The site posed a problem of mixed chemistry: a binder had to cover greasy helical surface and an adjoining loop while accommodating acidic and basic side chains close by. The target was enhancer of rudimentary homolog from Sporadotrichida, and the binder was a nanobody, numbered sequentially along its chain. All structures and outcomes here were computed from models of the interface, and none was measured.

Target sequence: MNSSVQDRKIAAESNKGHTILLLQFTPDDNSRTFLDYDDIYKCVDGLCQLYEQKLKVSNPGQNEVQYDVNALFQYLDSLKDLGCLVYNANIKGYEPKSREWIKGQIYNSLKGQATQ

Starting nanobody: QVQLQESGGGLVQAGGSLRLSCAASGGSIWNRVMAWFRQAPGKAREFAAGISRFSGETDYEDSVKGRFTISRDNAKNTMYLQMNSLKPEDTAVYYCAARRARQSGLTTDPSSYAYWGKGTQVTVSS

In silico complex, binder last:
């Protein structure tokens, strides 16, 4: 049977680490929330969608918003609080990660897409 | 909005290699799902390869797996398709395509892609 395919799927899911995003939009404590994602990459996609929704509200009348990575980082810095918990199977628990760690993952993911 | 321009097509012998480029202007591709589609004479435009917007996760049509590699250089705002071990069946017009930034799903459905290049001809001779 295809145990090596199952092993790669299991390893890929382990390496993706379930991610709990913790954020506070404003100084008001009622703006605290959390969202969960299968991995940090889906978490980053979720953060981009939050920013894209903000831009859509701010720029009515266009089908689509445009922004660069620096604008995204400025948005992330504008959040009163931002961090995440990433599951680590080796310790069977979640490791806290900072806003700067999240920004690093975004940067590294974008650079890692090129073959050169 | 974003404008896509393919290059790198041409005539190549079976077994050969080509690298297609898709240069984007008027908008960034770093936050978009991107794909290559191809259209052989008399056939519908069909998915060949795609890349997700952040994870870099890729998907390939079965007949090109192991021979084609999609990649994206976000600093150059350019997507590539490396095509190795080309076969006459790979003869087609190749199109690069992009989803809108807010649309994050990787999909093989051409109607899900908002922006398209004009296409580049790839011809593989026996």
């Amino acid at each position: 049977m295809n145990s090596s395919v199952q092993d790669r799927k299991i390893a890929a899911e382990s390496n993706k680490g379930h991610t709990i995003l913790l954020l506070q939009f404003t100084p008001d404590d009622n703006s605290r929330t959390f969202l969960d994602y299968d991995d940090i990459y889906k978490c980053v996609d979720g953060l981009c969608q939050l920013y894209e929704q903000k831009l859509k509200v701010s720029n009515p009348g266009q089908n689509e918003v445009q922004y660069d990575v620096n604008a995204l980082f400025q948005y992330l810095d504008s959040l009163k609080d931002l961090g995440c918990l990433v599951y680590n199977a080796n310790i069977k628990g979640y490791e806290p990660k900072s806003r700067e760690w999240i920004k690093g993952q975004i940067y590294n993911s974008l650079k890692g897409q090129a073959t050169q | 909005q974003v404008q896509l321009q393919e290059s790198g097509g041409g005539l190549v012998q079976a077994g050969g290699s080509l690298r297609l480029s898709c240069a984007a202007s008027g908008g960034s591709i770093w936050n978009r799902v991107m794909a290559w589609f191809r259209q052989a004479p008399g056939k519908a435009r069909e998915f060949a390869a795609g890349i997700s917007r952040f994870s870099g996760e890729t998907d390939y049509e079965d007949s090109v797996k192991g021979r084609f590699t999609i990649s994206r250089d976000n600093a150059k705002n350019t997507m590539y398709l490396q095509m190795n071990s080309l076969k006459p069946e790979d003869t087609a017009v190749y199109y690069c395509a992009a989803r809108r930034a807010r649309q994050s799903g990787l999909t093989t459905d051409p109607s899900s892609y908002a922006y398209w290049g004009k296409g580049t001809q790839v011809t593989v001779s026996s």

At the start, binder Trp30 in CDR1 and Phe54 in CDR2 lay against hydrophobic target residues. Binder Arg32 and Arg100 formed salt bridges with target Glu64, and binder Arg53 with target Asp45 and Glu52.

## Round 1: positions 31, 54 and 55

Leucine in place of Asn31, serine in place of Phe54 and asparagine in place of Ser55 gave far lower predicted affinity, with no reliable pose. Asn31 had hydrogen-bonded to target Tyr67, Phe54 had covered target Val44, Asp45, Cys48 and Leu110, and Ser55 had touched target Tyr41. Losing the ring was a plausible cause, though the mutations were not separated.

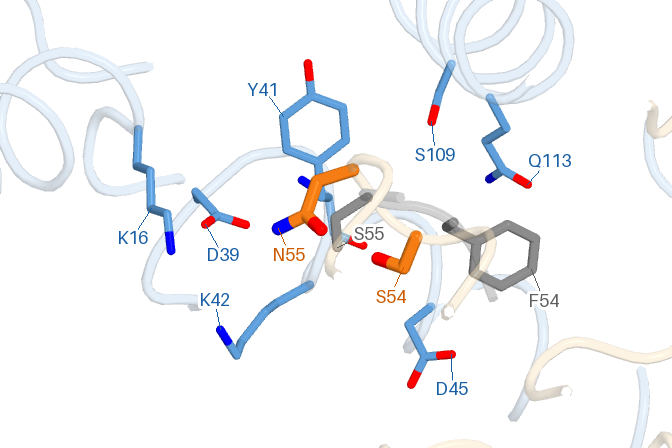
Ser54 and Asn55 laid onto the earlier pose near target Tyr41, Asp45 and Gln113, with old side chains gray, new ones orange and target residues blue. Here and below, any dashes link polar atoms that lie close in one sampled model; the text counts only contacts that most of the models share.

## Round 2: positions 30, 32 and 54

Methionine in place of Trp30, asparagine in place of Arg32 and arginine in place of Phe54 were predicted to destabilize the complex severely. No dependable pose emerged. The set removed the Arg32 salt bridge and both aromatic rings, including Trp30's cover of target Tyr67, Asp68, Val69 and Leu110, so no single change could be blamed.

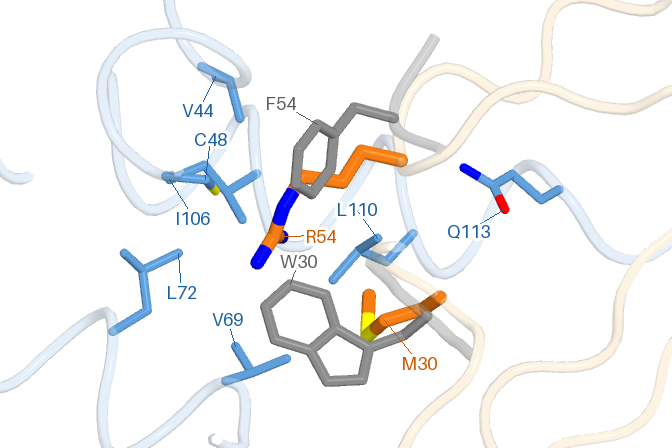
Arg54 and Met30 laid onto the earlier pose near target Val44, Cys48, Val69 and Leu110.

## Round 3: position 102

With aspartate in place of Arg102, in CDR3, the modelled interface improved. The arginine had rested on target Glu52 but brought its positive charge close to target Lys56. Aspartate formed a salt bridge with that lysine and touched target Glu52 and Val65. Turning repulsion into attraction probably outweighed losing binder Arg100's salt bridge and binder Asn74's hydrogen bond to target Gln113. This became the incumbent.

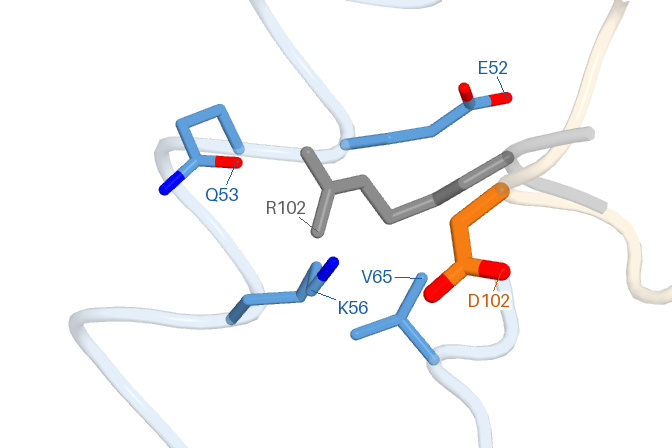
Aspartate in place of Arg102, beside target Glu52, Lys56 and Val65.

## Round 4: position 32

Proline in place of Arg32 brought a large predicted loss and left the pose uncertain. Proline could not replace the salt bridge to target Glu64, and may also have constrained CDR1.

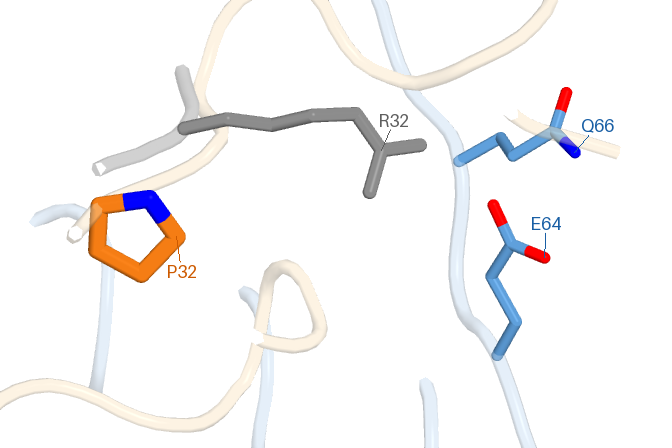
Proline in place of Arg32, near target Glu64 and Gln66.

## Round 5: position 30

Phenylalanine in place of Trp30 was predicted to bind better. The smaller ring met the same target residues, Tyr67, Asp68, Val69 and Leu110, and may have let its neighbors settle closer. Binder Asn31 gained packing and hydrogen bonding with target Tyr67, and binder Ile51 reached target Gln113, although binder Phe54 left target Leu110. The mutation joined Asp102 in the incumbent.

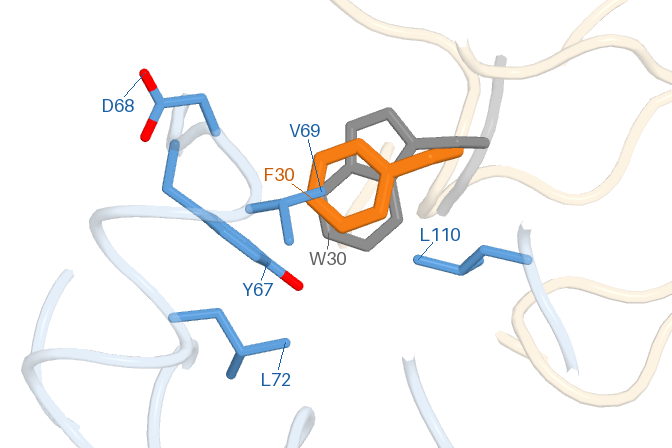
Phenylalanine in place of Trp30, among target Tyr67, Asp68, Val69 and Leu110.

## Round 6: position 105

Aspartate in place of Gly105 made the modelled interface deteriorate sharply, leaving no trustworthy pose. This CDR3 glycine had made no persistent contact with the target, so the contacts did not explain the result.

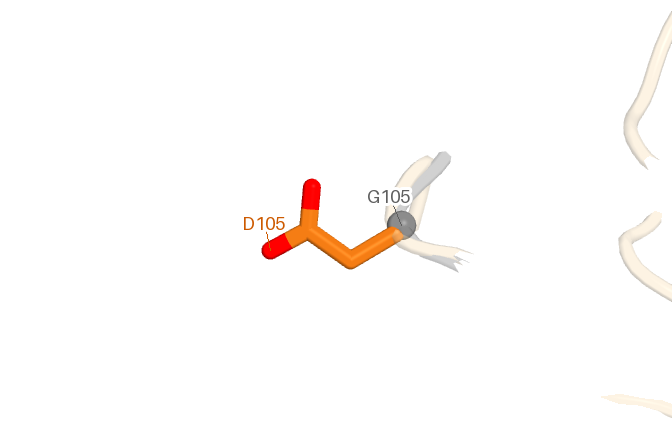
Asp105 laid onto the earlier pose, with no target residue close enough to draw.

## Round 7: positions 26, 30 and 100

Predicted affinity fell steeply with phenylalanine in place of Gly26, tyrosine in place of Phe30 and leucine in place of Arg100. No pose could be trusted. Gly26's backbone had hydrogen-bonded to target Gln66, and Arg100 had lain against target Asn63 and Glu64, bonding to the former's backbone. Added bulk, a hydroxyl in a greasy patch or the lost polar contact could each have contributed.

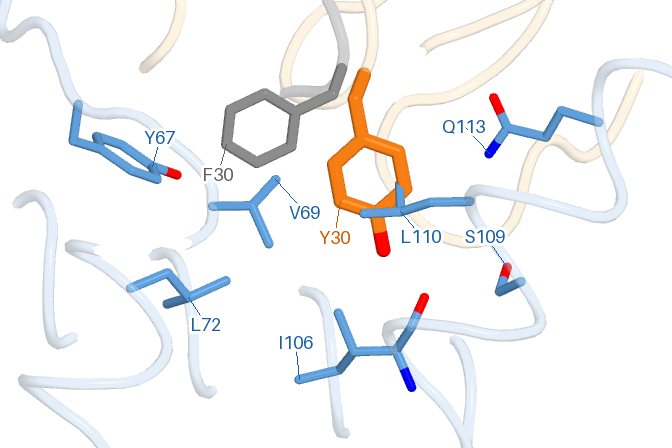
Tyr30 laid onto the earlier pose near target Tyr67, Val69, Leu72 and Leu110.

## Round 8: position 32

Glycine in place of Arg32 was predicted to bind far worse, without a settled pose. Flexible glycine and rigid proline had both removed the salt bridge to target Glu64, which suggested that the arginine side chain itself mattered.

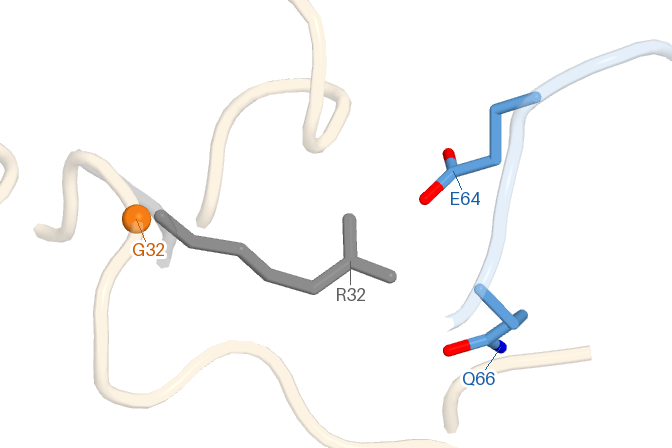
Gly32 laid onto the earlier pose near target Glu64 and Gln66.

## Round 9: positions 51, 55 and 56

Leucine in place of Ile51, arginine in place of Ser55 and serine in place of Gly56 produced a large predicted loss. Ile51 had rested on target Gln113, Ser55 on target Tyr41, and Gly56 had grazed target Ser109 and Gln113. Larger side chains might have crowded this CDR2 turn, but no reliable pose was available to show it.

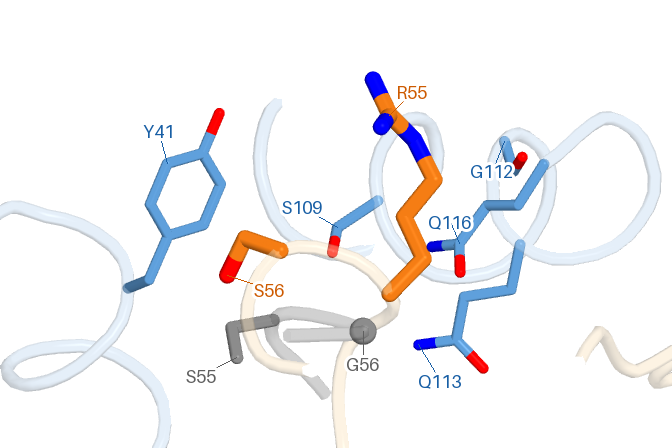
Arg55 and Ser56 laid onto the earlier pose near target Tyr41, Ser109 and Gln113.

## Round 10: position 99

Proline in place of Arg99 was predicted to destabilize the complex greatly. Neither residue held a lasting target contact, but distant contacts shifted. Binder Asn31 lost its packing on target Tyr67, and binder Ile51 left target Gln113. Binder Phe54 traded target Asp45 for Tyr41 and Ile106, while binder Ser28's backbone bonded to target Gln66. An altered CDR3 backbone may have reseated the nanobody.

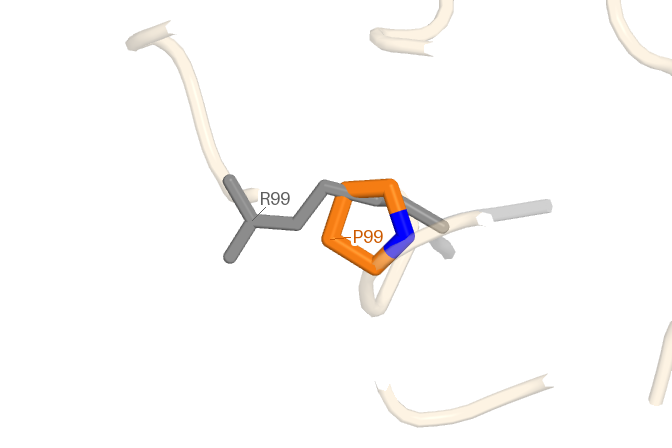
Proline in place of Arg99, with no target residue close enough to draw.

## Round 11: position 57

With serine in place of Glu57, predicted affinity was lower. The CDR2 glutamate had no steady partner, the serine only brushed target Gln6, and binder Ser104 lost its hydrogen bond to target Asp45. The acid may have offered longer-range attraction to target lysines in the vicinity.

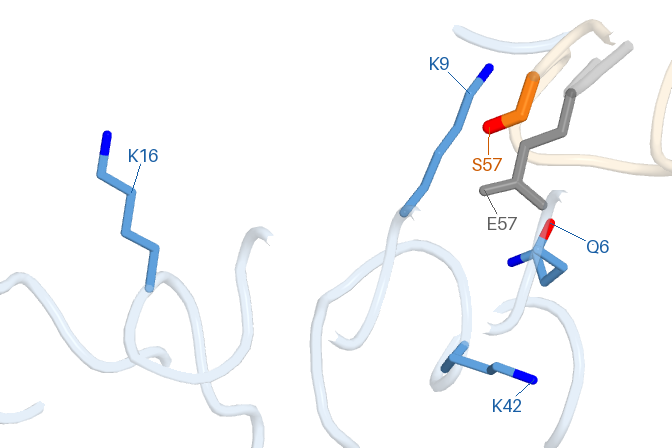
Serine in place of Glu57, with target Gln6, Lys9, Lys16 and Lys42.

## Round 12: position 51

Methionine in place of Ile51 left the modelled interface about as good as before. It kept the contact with target Gln113 and extended to target Gln116, but touching this polar edge apparently added little. The incumbent retained isoleucine.

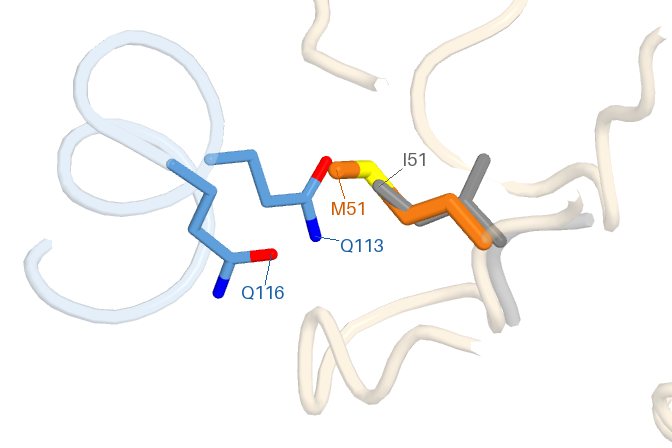
Methionine in place of Ile51, beside target Gln113 and Gln116.

## Round 13: position 102

A large predicted loss followed from leucine in place of Asp102, and the pose became uncertain. The salt bridge to target Lys56 was no longer possible. Since even arginine had supported a pose here, a greasy side chain probably also suited these charged surroundings poorly.

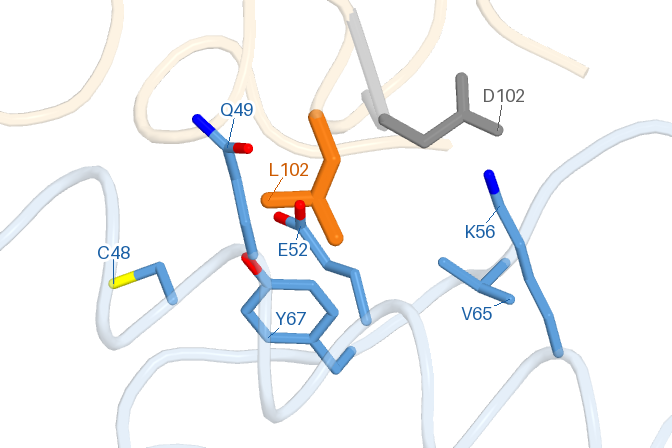
Leu102 laid onto the earlier pose near target Glu52, Lys56 and Val65.

## Round 14: positions 27, 30 and 31

Histidine in place of Gly27, with isoleucine in place of both Phe30 and Asn31, was predicted to bind much worse and yielded no credible pose. Gly27 had only skimmed target Gln66. The isoleucines removed an aromatic ring and the side chain that bonded to target Tyr67, and either loss could have mattered.

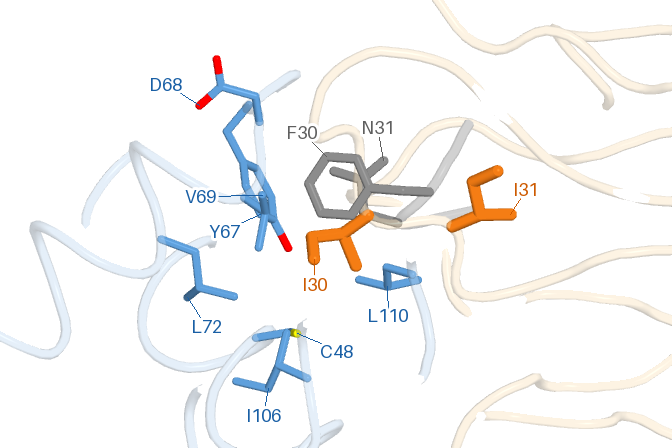
Isoleucines in place of Phe30 and Asn31, near target Tyr67, Val69 and Leu110.

## Round 15: positions 57, 101 and 105

Aspartate in place of Glu57, leucine in place of Ala101 and aspartate in place of Gly105 were predicted to stabilize the complex. Leu101 kept alanine's backbone hydrogen bond to target Glu64 and added packing against target Glu52, Glu64 and Tyr67. Neither aspartate made steady contact. Binder Phe54 regained target Leu110, and binder Arg53 replaced it as a backbone partner of target Gln113. Binder Ile51 left that glutamine, and binder Arg100 lost its bond to target Asn63.

The leucine's packing was a plausible source of the gain, but it was never tested alone. Asp105 had fared badly by itself, so its effect seemed to depend on context. All three mutations entered the incumbent.

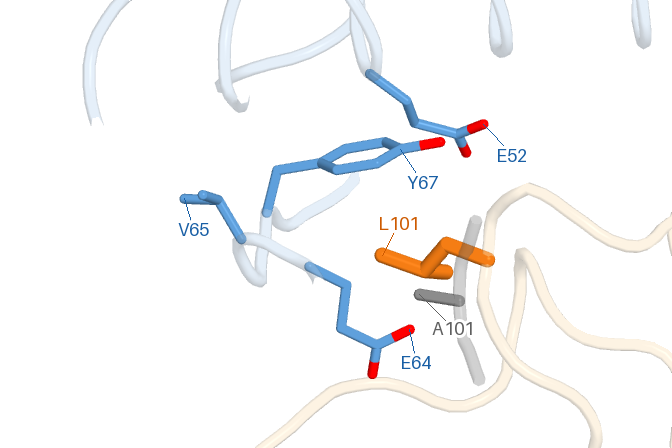
Leucine in place of Ala101, among target Glu52, Glu64, Val65 and Tyr67.

## Round 16: position 28

Tryptophan in place of Ser28 left predicted affinity essentially unchanged. Serine had lightly touched target Gln66, Tyr67 and Asp68, whereas tryptophan lay on Asp68 and bonded to Gln66 through its backbone. The backbone bond to target Gln113 returned from binder Arg53 to Phe54. A large ring apparently gained little on this polar rim, and it was not kept.

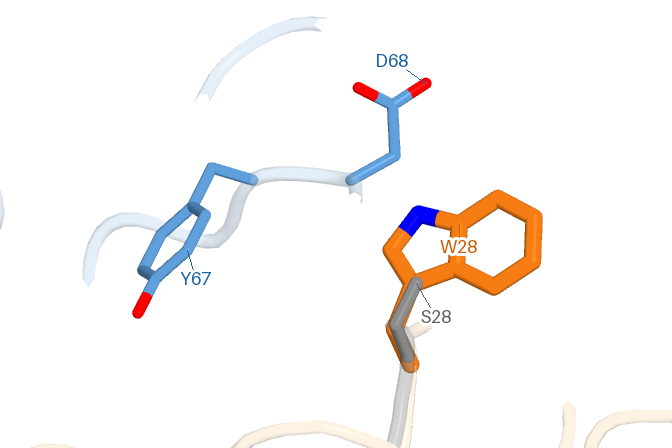
Tryptophan in place of Ser28, near target Tyr67 and Asp68.

## What the predictions favored

The best design came from round 15 and carried Phe30, Asp57, Leu101, Asp102 and Asp105. It was predicted to bind far better than the start, with a confidently modelled interface.

Final nanobody: QVQLQESGGGLVQAGGSLRLSCAASGGSIFNRVMAWFRQAPGKAREFAAGISRFSGDTDYEDSVKGRFTISRDNAKNTMYLQMNSLKPEDTAVYYCAARRLDQSDLTTDPSSYAYWGKGTQVTVSS

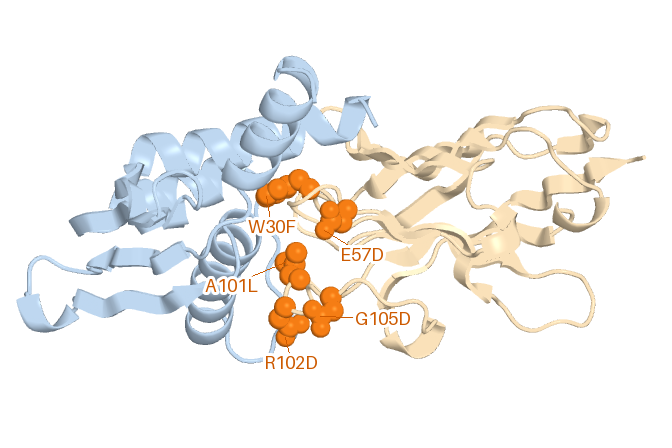
The final complex, with the target pale blue, the binder pale orange and side chains differing from the start as orange spheres.

The predictions favored phenylalanine over tryptophan at binder position 30, against target Tyr67, Val69 and Leu110. Every incumbent also kept Phe54 over target Val44 and Cys48, though it was never mutated alone. Charge pairing was best supported at Arg32, facing target Glu64, and Asp102, facing target Lys56. An acid at 57 was preferred to serine, and leucine at 101 belonged to the best combination.

Further polar contacts came from binder Asn31 to target Tyr67, Arg53 to target Asp45 and Glu52, Ser104 to target Asp45 and Gln49, and Tyr115 to target Glu64. Binder framework residues 72 to 74 held the target helix around Gln113. None of these positions was tested singly.

The models disfavored glycine or proline at 32, proline at 99, a positive or greasy side chain at 102, and aspartate introduced alone at 105. Extra contact at the polar margins, from position 28 or 51, brought no predicted gain.